Reshaping a nanobody interface against an ArsR family regulator

The target was an ArsR family transcriptional regulator from Ignisphaera, possibly a single domain of it: MTILQKYALSIPEHIRKKIDVLGRPCIWSIVAHLNSLDDKTINITSLITKLNSNYNHTIKCVELMKSLDMVQEVRVGRVRLIKLNVDNEFVKAIIDILGL

The starting nanobody was: QVQLVESGGGSVQAGGSLRLSCVASGDTSSINGVGWFRQAPGKEREGVAALAKKFDIKYYADSVKGRFTVSLDNAKNTVYLQMNSLKPEDTALYYCAADTKKDRTTIYVDEFNYWGQGTQVTVSA

The predicted pose of the binder on its target:
């Protein structure tokens, strides 16, 4: 195997990170659900219920999405509001792929 | 440093309306979120409404939802609180507050770091 064949088969690290993000079903589900709402905003407790998921799984997914600028959070005591960033490149790609 | 100055308080009969204004000055570009708080005599200060600027996320306390509207005029660095259908229970000293923390991914309304001096709202039966 030549050096060129080896590099042609490898996936650069920045692309592998995108694959990891887009390979998480929770991210796709959250984007799809938030996009369906008029204001693109939901309380996190309502999101967990709508996704038929558990708190810890949903929170981990939301924290990753926050770190990628896909959503923003506002916290008031125990209330957590999450809003979708429709201008984010991952969000736009997911919406387009899903035909939404 | 950010300075916040409230205005628009006053006395009104129940069912009436008031519009509070909060003018921000200083390093206003650093503001990530703004909000309105109130404190009635003998009670703890409570958050009434808040706005996260980046994605225009708005929060309202259950007691004011549907009656109060928060908005921001970036050109004037002014935050508004439109208060409709006022009740005697809305009587309080109203404060404007702002968040300038570097982390913009989460706005913690209970941890705002700049505060105004307050404007009194009195609602008579």
């Amino acid at each position: 195997m030549t050096i060129l064949q080896k590099y042609a088969l490898s996936i650069p690290e920045h692309i592998r990170k995108k694959i990891d993000v887009l390979g998480r079903p929770c991210i796709w589900s959250i984007v799809a659900h938030l996009n369906s709402l008029d204001d693109k905003t939901i309380n996190i407790t309502s999101l967990i219920t709508k996704l038929n998921s558990n708190y810890n799984h949903t929170i981990k997914c939301v924290e990753l999405m926050k770190s990628l600028d896909m959503v923003q959070e506002v916290r008031v005591g125990r209330v957590r509001l999450i809003k979708l960033n429709v201008d984010n490149e991952f969000v736009k790609a997911i919406i387009d792929i899903l035909g939404l | 440093q950010v300075q916040l100055v409230e205005s628009g308080g006053g006395s009104v009969q129940a069912g009436g309306s008031l519009r509070l204004s909060c003018v921000a000055s200083g390093d206003t570009s650093s503001i990530n979120g703004v909000g309105w708080f109130r404190q009635a005599p003998g009670k703890e200060r409570e958050g009434v409404a808040a706005l996260a600027k980046k994605f225009d996320i708005k929060y309202y306390a259950d007691s004011v939802k549907g009656r109060f509207t928060v908005s921001l005029d970036n050109a004037k660095n002014t935050v508004y609180l439109q208060m409709n259908s006022l009740k005697p229970e809305d009587t309080a000293l109203y404060y404007c507050a702002a968040d300038t923390k570097k982390d913009r991914t989460t706005i913690y309304v209970d941890e705002f770091n700049y505060w105004g001096q307050g404007t009194q709202v009195t609602v008579s039966a």

The site centred on a target strand running from Gln72 to Val76, with Leu81 and Lys83 alongside and the loop residues Asp69 and Asn85 nearby. The binder's CDR3 paired with that strand through backbone hydrogen bonds, while CDR2 contributed mostly side chains. Numbering is sequential along each chain and follows no antibody scheme. Every structure and binding outcome here was computed, not measured.

Round 1 made the substitutions I57L/I107V. Binder Ile57 lay against target Gln72, Val74, Leu81 and Lys83, and binder Ile107 shared backbone hydrogen bonds with target Glu73 and Arg75. The variant's predicted affinity was higher than that of the start, and both substitutions were carried forward. Leu57 left target Gln72 but reached Thr41, Glu73 and Ile82, while Val107 kept the backbone bonds. Leucine's shape may have fitted better, though neither change was tested alone.

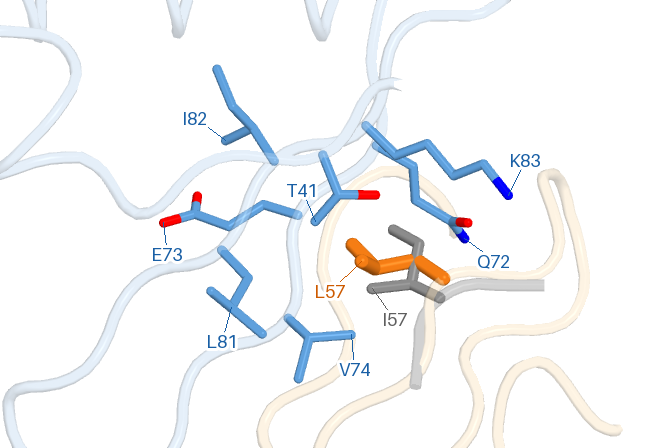
I57L, with the old side chain gray, the new one orange, and target residues including Thr41, Val74 and Ile82 blue. These views use one predicted model apiece and draw its polar contacts as dashes; the description keeps to bonds found in a majority of the models.

Round 2 tried L57P/Y108M, replacing that leucine and binder Tyr108, which rested on target Arg75. This form was predicted to perform worse than the best design so far. Pro57 touched only target Gln72, Val74 and Lys83, whereas Met108 still met Arg75. Proline probably covered too little of the surface.

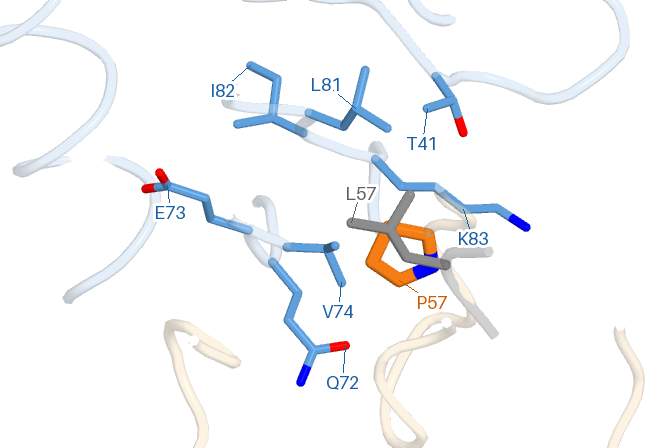
L57P beside target Gln72, Val74, Leu81 and Lys83.

Round 3 changed the same two contact residues with L57I/Y108W. Carrying these, the binder was greatly impaired in modelled binding. Ile57 lost target Thr41, Glu73 and Ile82, and Trp108 stayed on Arg75. Branching next to the backbone may have limited isoleucine's reach, although tryptophan's bulk could also have mattered.

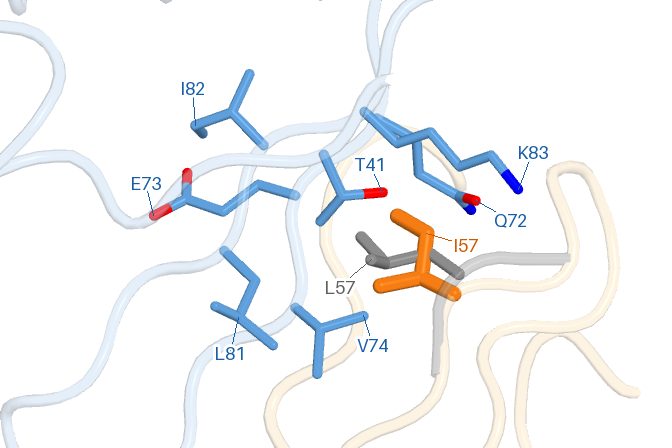
L57I among target Thr41, Glu73, Val74 and Ile82.

Round 4, K54H/L57N, altered the leucine again along with binder Lys54, which formed a salt bridge to target Asp69. The pair hurt predicted binding severely, and the variant could not be placed reliably on the target. Histidine is mostly uncharged and asparagine is polar, so both the charge pairing and the hydrophobic contact plausibly suffered.

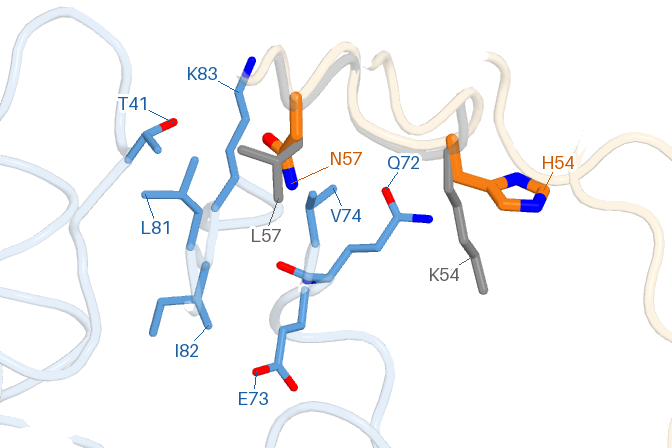
K54H/L57N laid onto the earlier design's pose, near target Gln72, Val74 and Leu81.

Round 5 introduced K102R/V109F. Binder Lys102 had no lasting target contact, while binder Val109 touched target Val76 and bonded to the backbone of Arg75. For computed binding, the combination was highly detrimental. No dependable bound structure emerged, so crowding by the phenylalanine ring is only a guess.

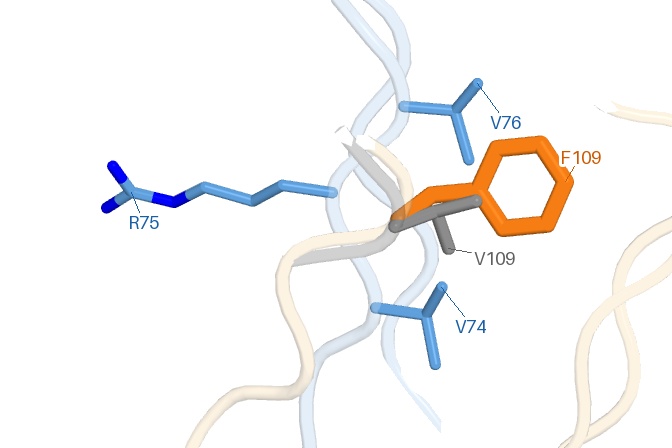
V109F beside target Val74, Arg75 and Val76.

Round 6, R104S/V109Q, changed that valine and binder Arg104, whose backbone bonded to target Gln72. Predicted affinity was far lower than for the best design so far. Both new residues kept the old contacts, but binder Asp110 lost its hydrogen bond to the backbone of target Gly77. A long polar glutamine may have suited target Val76 poorly and unsettled the adjoining residue.

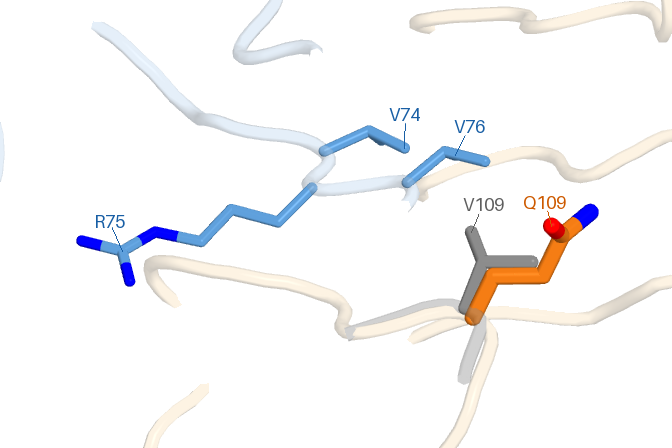
V109Q with target Val74, Arg75 and Val76.

Round 7 combined L57V/Y59H. Both old residues touched target Leu81, and binder Tyr59 also covered target Val76. This form performed far worse in the prediction, with no trustworthy placement on the target. Two smaller side chains may have left the hydrophobic patch underfilled.

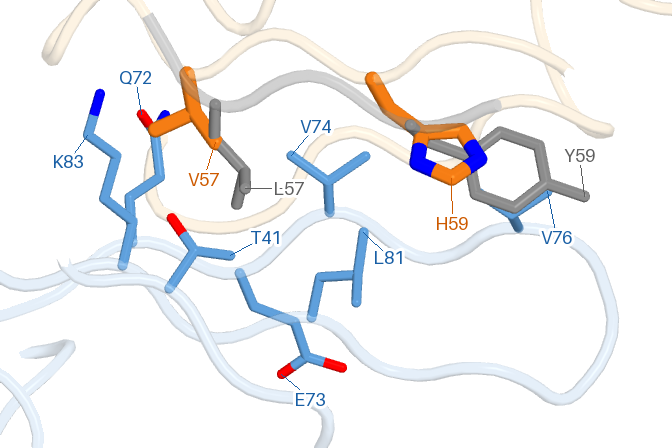
L57V/Y59H near target Val74, Val76 and Leu81.

Round 8 tested F55Y/Y59F. Binder Phe55 lay against target Val71, Gln72 and Asn85, and binder Tyr59 against target Val76 and Leu81. With these substitutions, modelled binding was impaired. Yet Tyr55 added hydrogen bonds to target Asp69 and Asn85, and Phe59 kept its neighbours. The contacts did not explain the result, a reminder that extra hydrogen bonds need not bring a net gain.

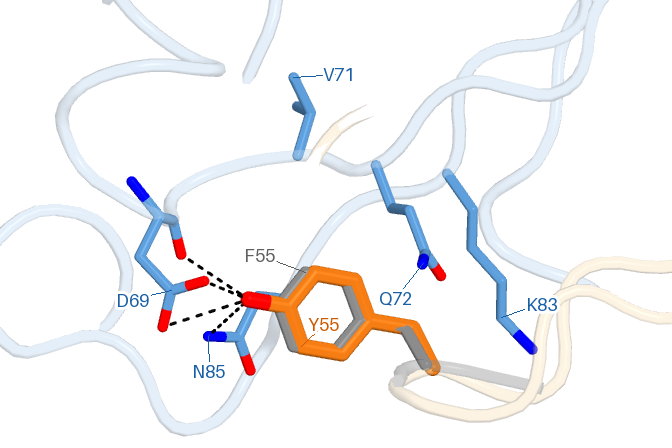
F55Y beside target Asp69, Val71, Gln72 and Asn85.

Round 9 made K54R/F55N, replacing the lysine paired with target Asp69 and the phenylalanine next to it. This helped predicted binding greatly, and the variant became the best design so far. Arg54 formed salt bridges with both target Asp69 and Asp87 and lay along Gln72 and Asn85. Asn55 gave up target Val71 but hydrogen bonded to Asn85 and the backbone of Lys83. Arginine's broad charged tip and asparagine's compact amide probably suited this polar corner together.

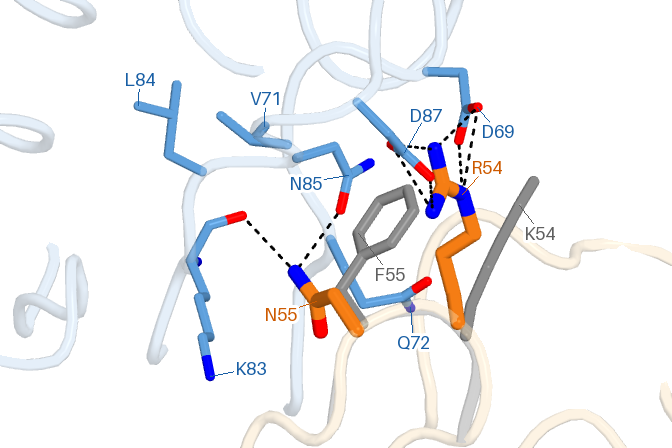
K54R/F55N among target Asp69, Lys83, Asn85 and Asp87.

Round 10 applied Y59I/V107N to that design. Binder Tyr59 covered target Val76 and Leu81, and binder Val107 paired with the target strand. The changes were strongly detrimental to expected binding, and no reliable complex was obtained. Losing the ring, putting a polar side chain in the paired segment, or both could have been responsible.

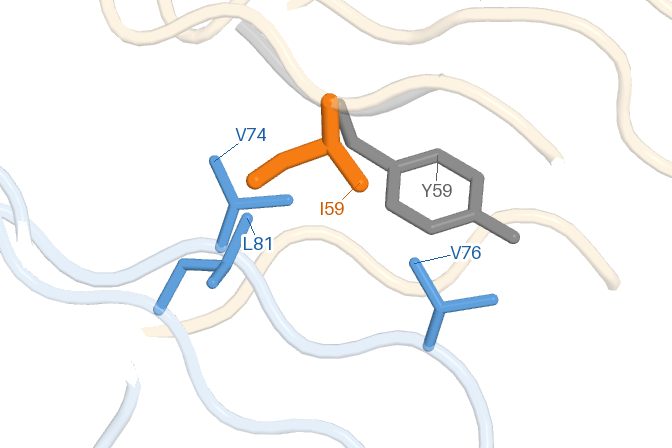
Y59I laid onto the earlier design's pose, with target Val74, Val76 and Leu81.

Round 11 tried A52L/T106N. Binder Ala52 touched target Gln72, while binder Thr106 hydrogen bonded to target Lys66 and contacted Glu73 and Arg75. Computed affinity was much lower, and the binder's position was uncertain. Leucine may have been too large, and asparagine generally favors an extended strand less than threonine does.

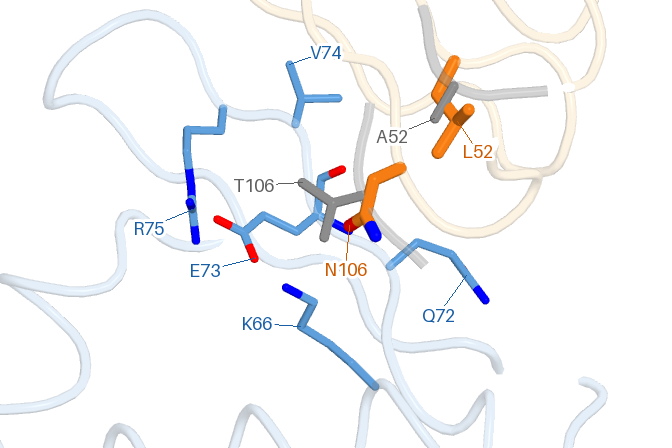
A52L/T106N near target Lys66, Gln72, Glu73 and Arg75.

Round 12 introduced T105G/N113D. Binder Thr105 leaned on target Lys66 and bonded through its backbone to Gln72 and Glu73, whereas binder Asn113 made no consistent contact. This form was predicted to perform about on a par with the best design so far and was not kept. Gly105 lost the Lys66 contact but retained the bonds, and Asp113 found no steady partner. The backbone seemingly mattered most at position 105.

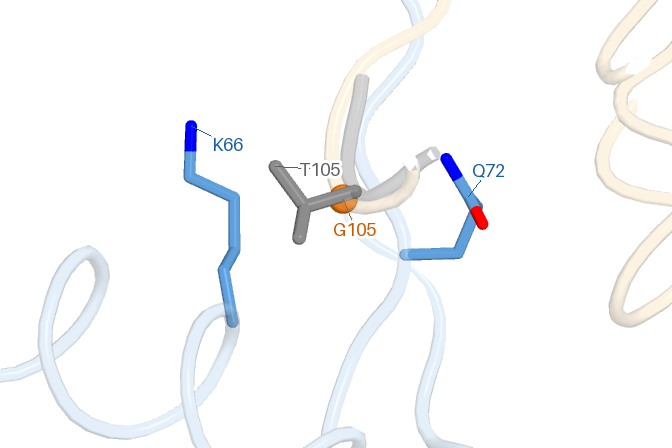
T105G beside target Lys66 and Gln72.

Round 13, R54K/R104S, replaced the arginine spanning target Asp69 and Asp87 and the one whose backbone bonded to target Gln72. Carrying both, the binder was impaired in predicted binding. Lys54 kept the bridge to Asp69 but lost Asp87 and Asn85, while Ser104 preserved the backbone bond. That pointed to lysine's shorter reach, without excluding an effect of serine.

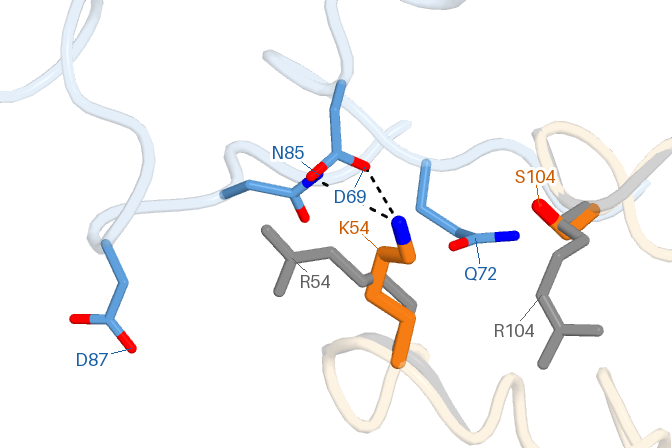
R54K/R104S with target Asp69, Gln72, Asn85 and Asp87.

Round 14 restored two starting residues with L57I/V107I. Binder Leu57 spanned target residues including Thr41, Glu73 and Ile82, and binder Val107 made only backbone bonds. The reversal hurt modelled binding badly. Ile57 lost those three neighbours, Ile107 gained target Val74, and binder Arg54 lost target Gln72, Asn85 and Asp87. Small changes of shape apparently spread across the interface.

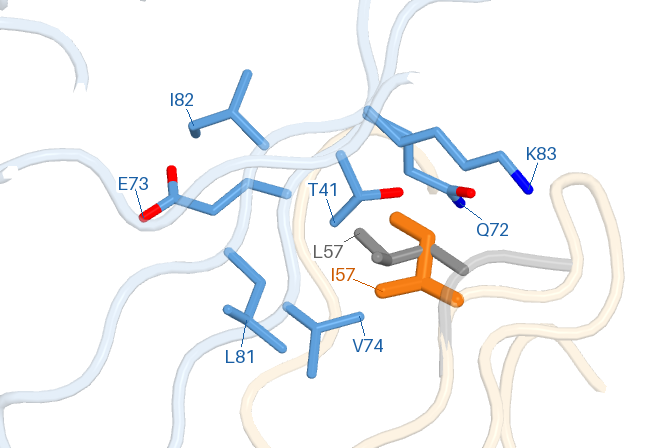
L57I amid target Thr41, Glu73, Leu81 and Ile82.

Round 15 tested N55F/V109F. Binder Asn55 hydrogen bonded to target Lys83 and Asn85, and binder Val109 touched target Val76. As far as predicted binding went, the pair was very detrimental. Phe55 reached target Val71 but lacked the amide's bonds, Phe109 added target Val74, and binder Arg54 slipped off target Gln72 and Asn85. The added hydrophobic contact apparently could not offset the disruption in CDR2.

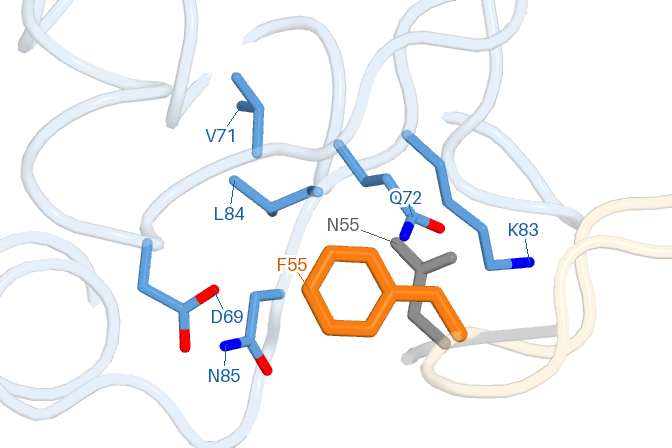
N55F beside target Val71, Gln72, Lys83 and Asn85.

Round 16, L57Y/V109I, enlarged both the leucine over target Val74 and Leu81 and the valine on target Val76. Expected affinity was far lower. Tyr57 lost target Gln72, Glu73 and Ile82, and binder Ala52 and Asn55 also left Gln72, although Ile109 added target Val74. The ring may have wedged CDR2 away from the strand.

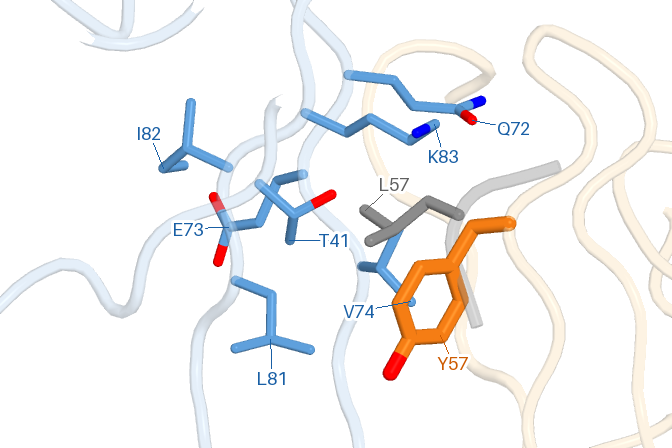
L57Y among target Thr41, Gln72, Val74 and Leu81.

Round 17 made N55F/D103S, changing the asparagine bonded to target Lys83 and Asn85 along with binder Asp103, which had no stable partner on the target. This form was predicted to perform far worse than the best design so far. Ser103 likewise made no stable contact, Phe55 lacked the amide's bonds, and binder Arg54 lost target Gln72, Asn85 and Asp87. As in round 15, this suggested that Asn55 helped to seat the arginine.

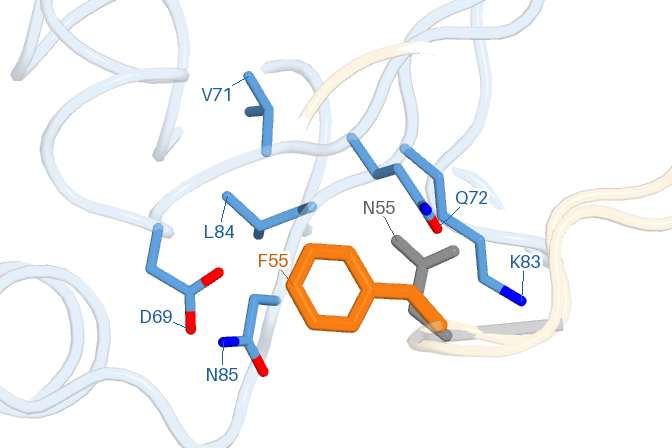
N55F with target Asp69, Val71, Lys83 and Asn85.

Round 18 tried T105Y/V107M. Both old residues paired with the target strand, and binder Thr105 also touched target Lys66. With these substitutions, computed binding was greatly impaired. The backbone bonds persisted, Tyr105 added target Ser67 and Asp69, and Met107 added target Val74, so the contacts offered no clear explanation.

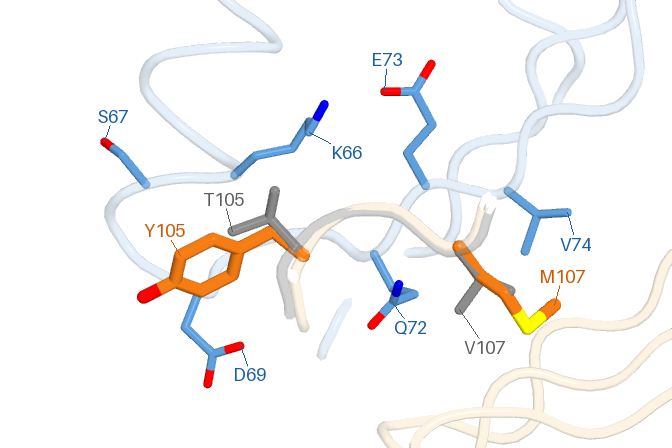
T105Y/V107M near target Lys66, Ser67, Asp69 and Val74.

The best design overall came from round 9. It carried K54R/F55N/I57L/I107V and was predicted to bind far better than the start: QVQLVESGGGSVQAGGSLRLSCVASGDTSSINGVGWFRQAPGKEREGVAALAKRNDLKYYADSVKGRFTVSLDNAKNTVYLQMNSLKPEDTALYYCAADTKKDRTTVYVDEFNYWGQGTQVTVSA

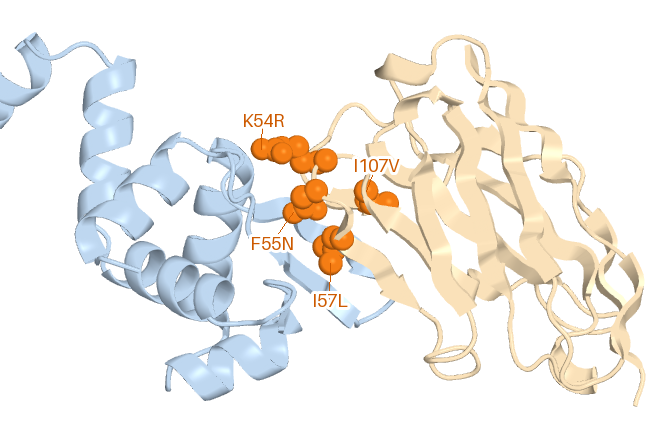
The final complex, with the target pale blue, the binder pale orange and the side chains that differ from the start as orange spheres.

Against this target, the predictions favored a CDR2 that matched two kinds of surface. At the polar corner, they favored binder Arg54 bridging target Asp69 and Asp87, together with binder Asn55 bonding to target Lys83 and Asn85. Over target Val74, Val76 and Leu81, they favored leucine at binder position 57 and tyrosine at 59. In CDR3, they favored backbone pairing from binder positions 105, 107 and 109 to target Glu73 and Arg75, with compact valines at 107 and 109 and binder Thr106 reaching target Lys66.

Substitutions always came in pairs, so these individual preferences remain inferences. With that caution, the predictions argued against replacing binder Leu57, even with its isomer, against returning phenylalanine to position 55, and against larger or polar side chains at 107 and 109, even when they touched more of the target.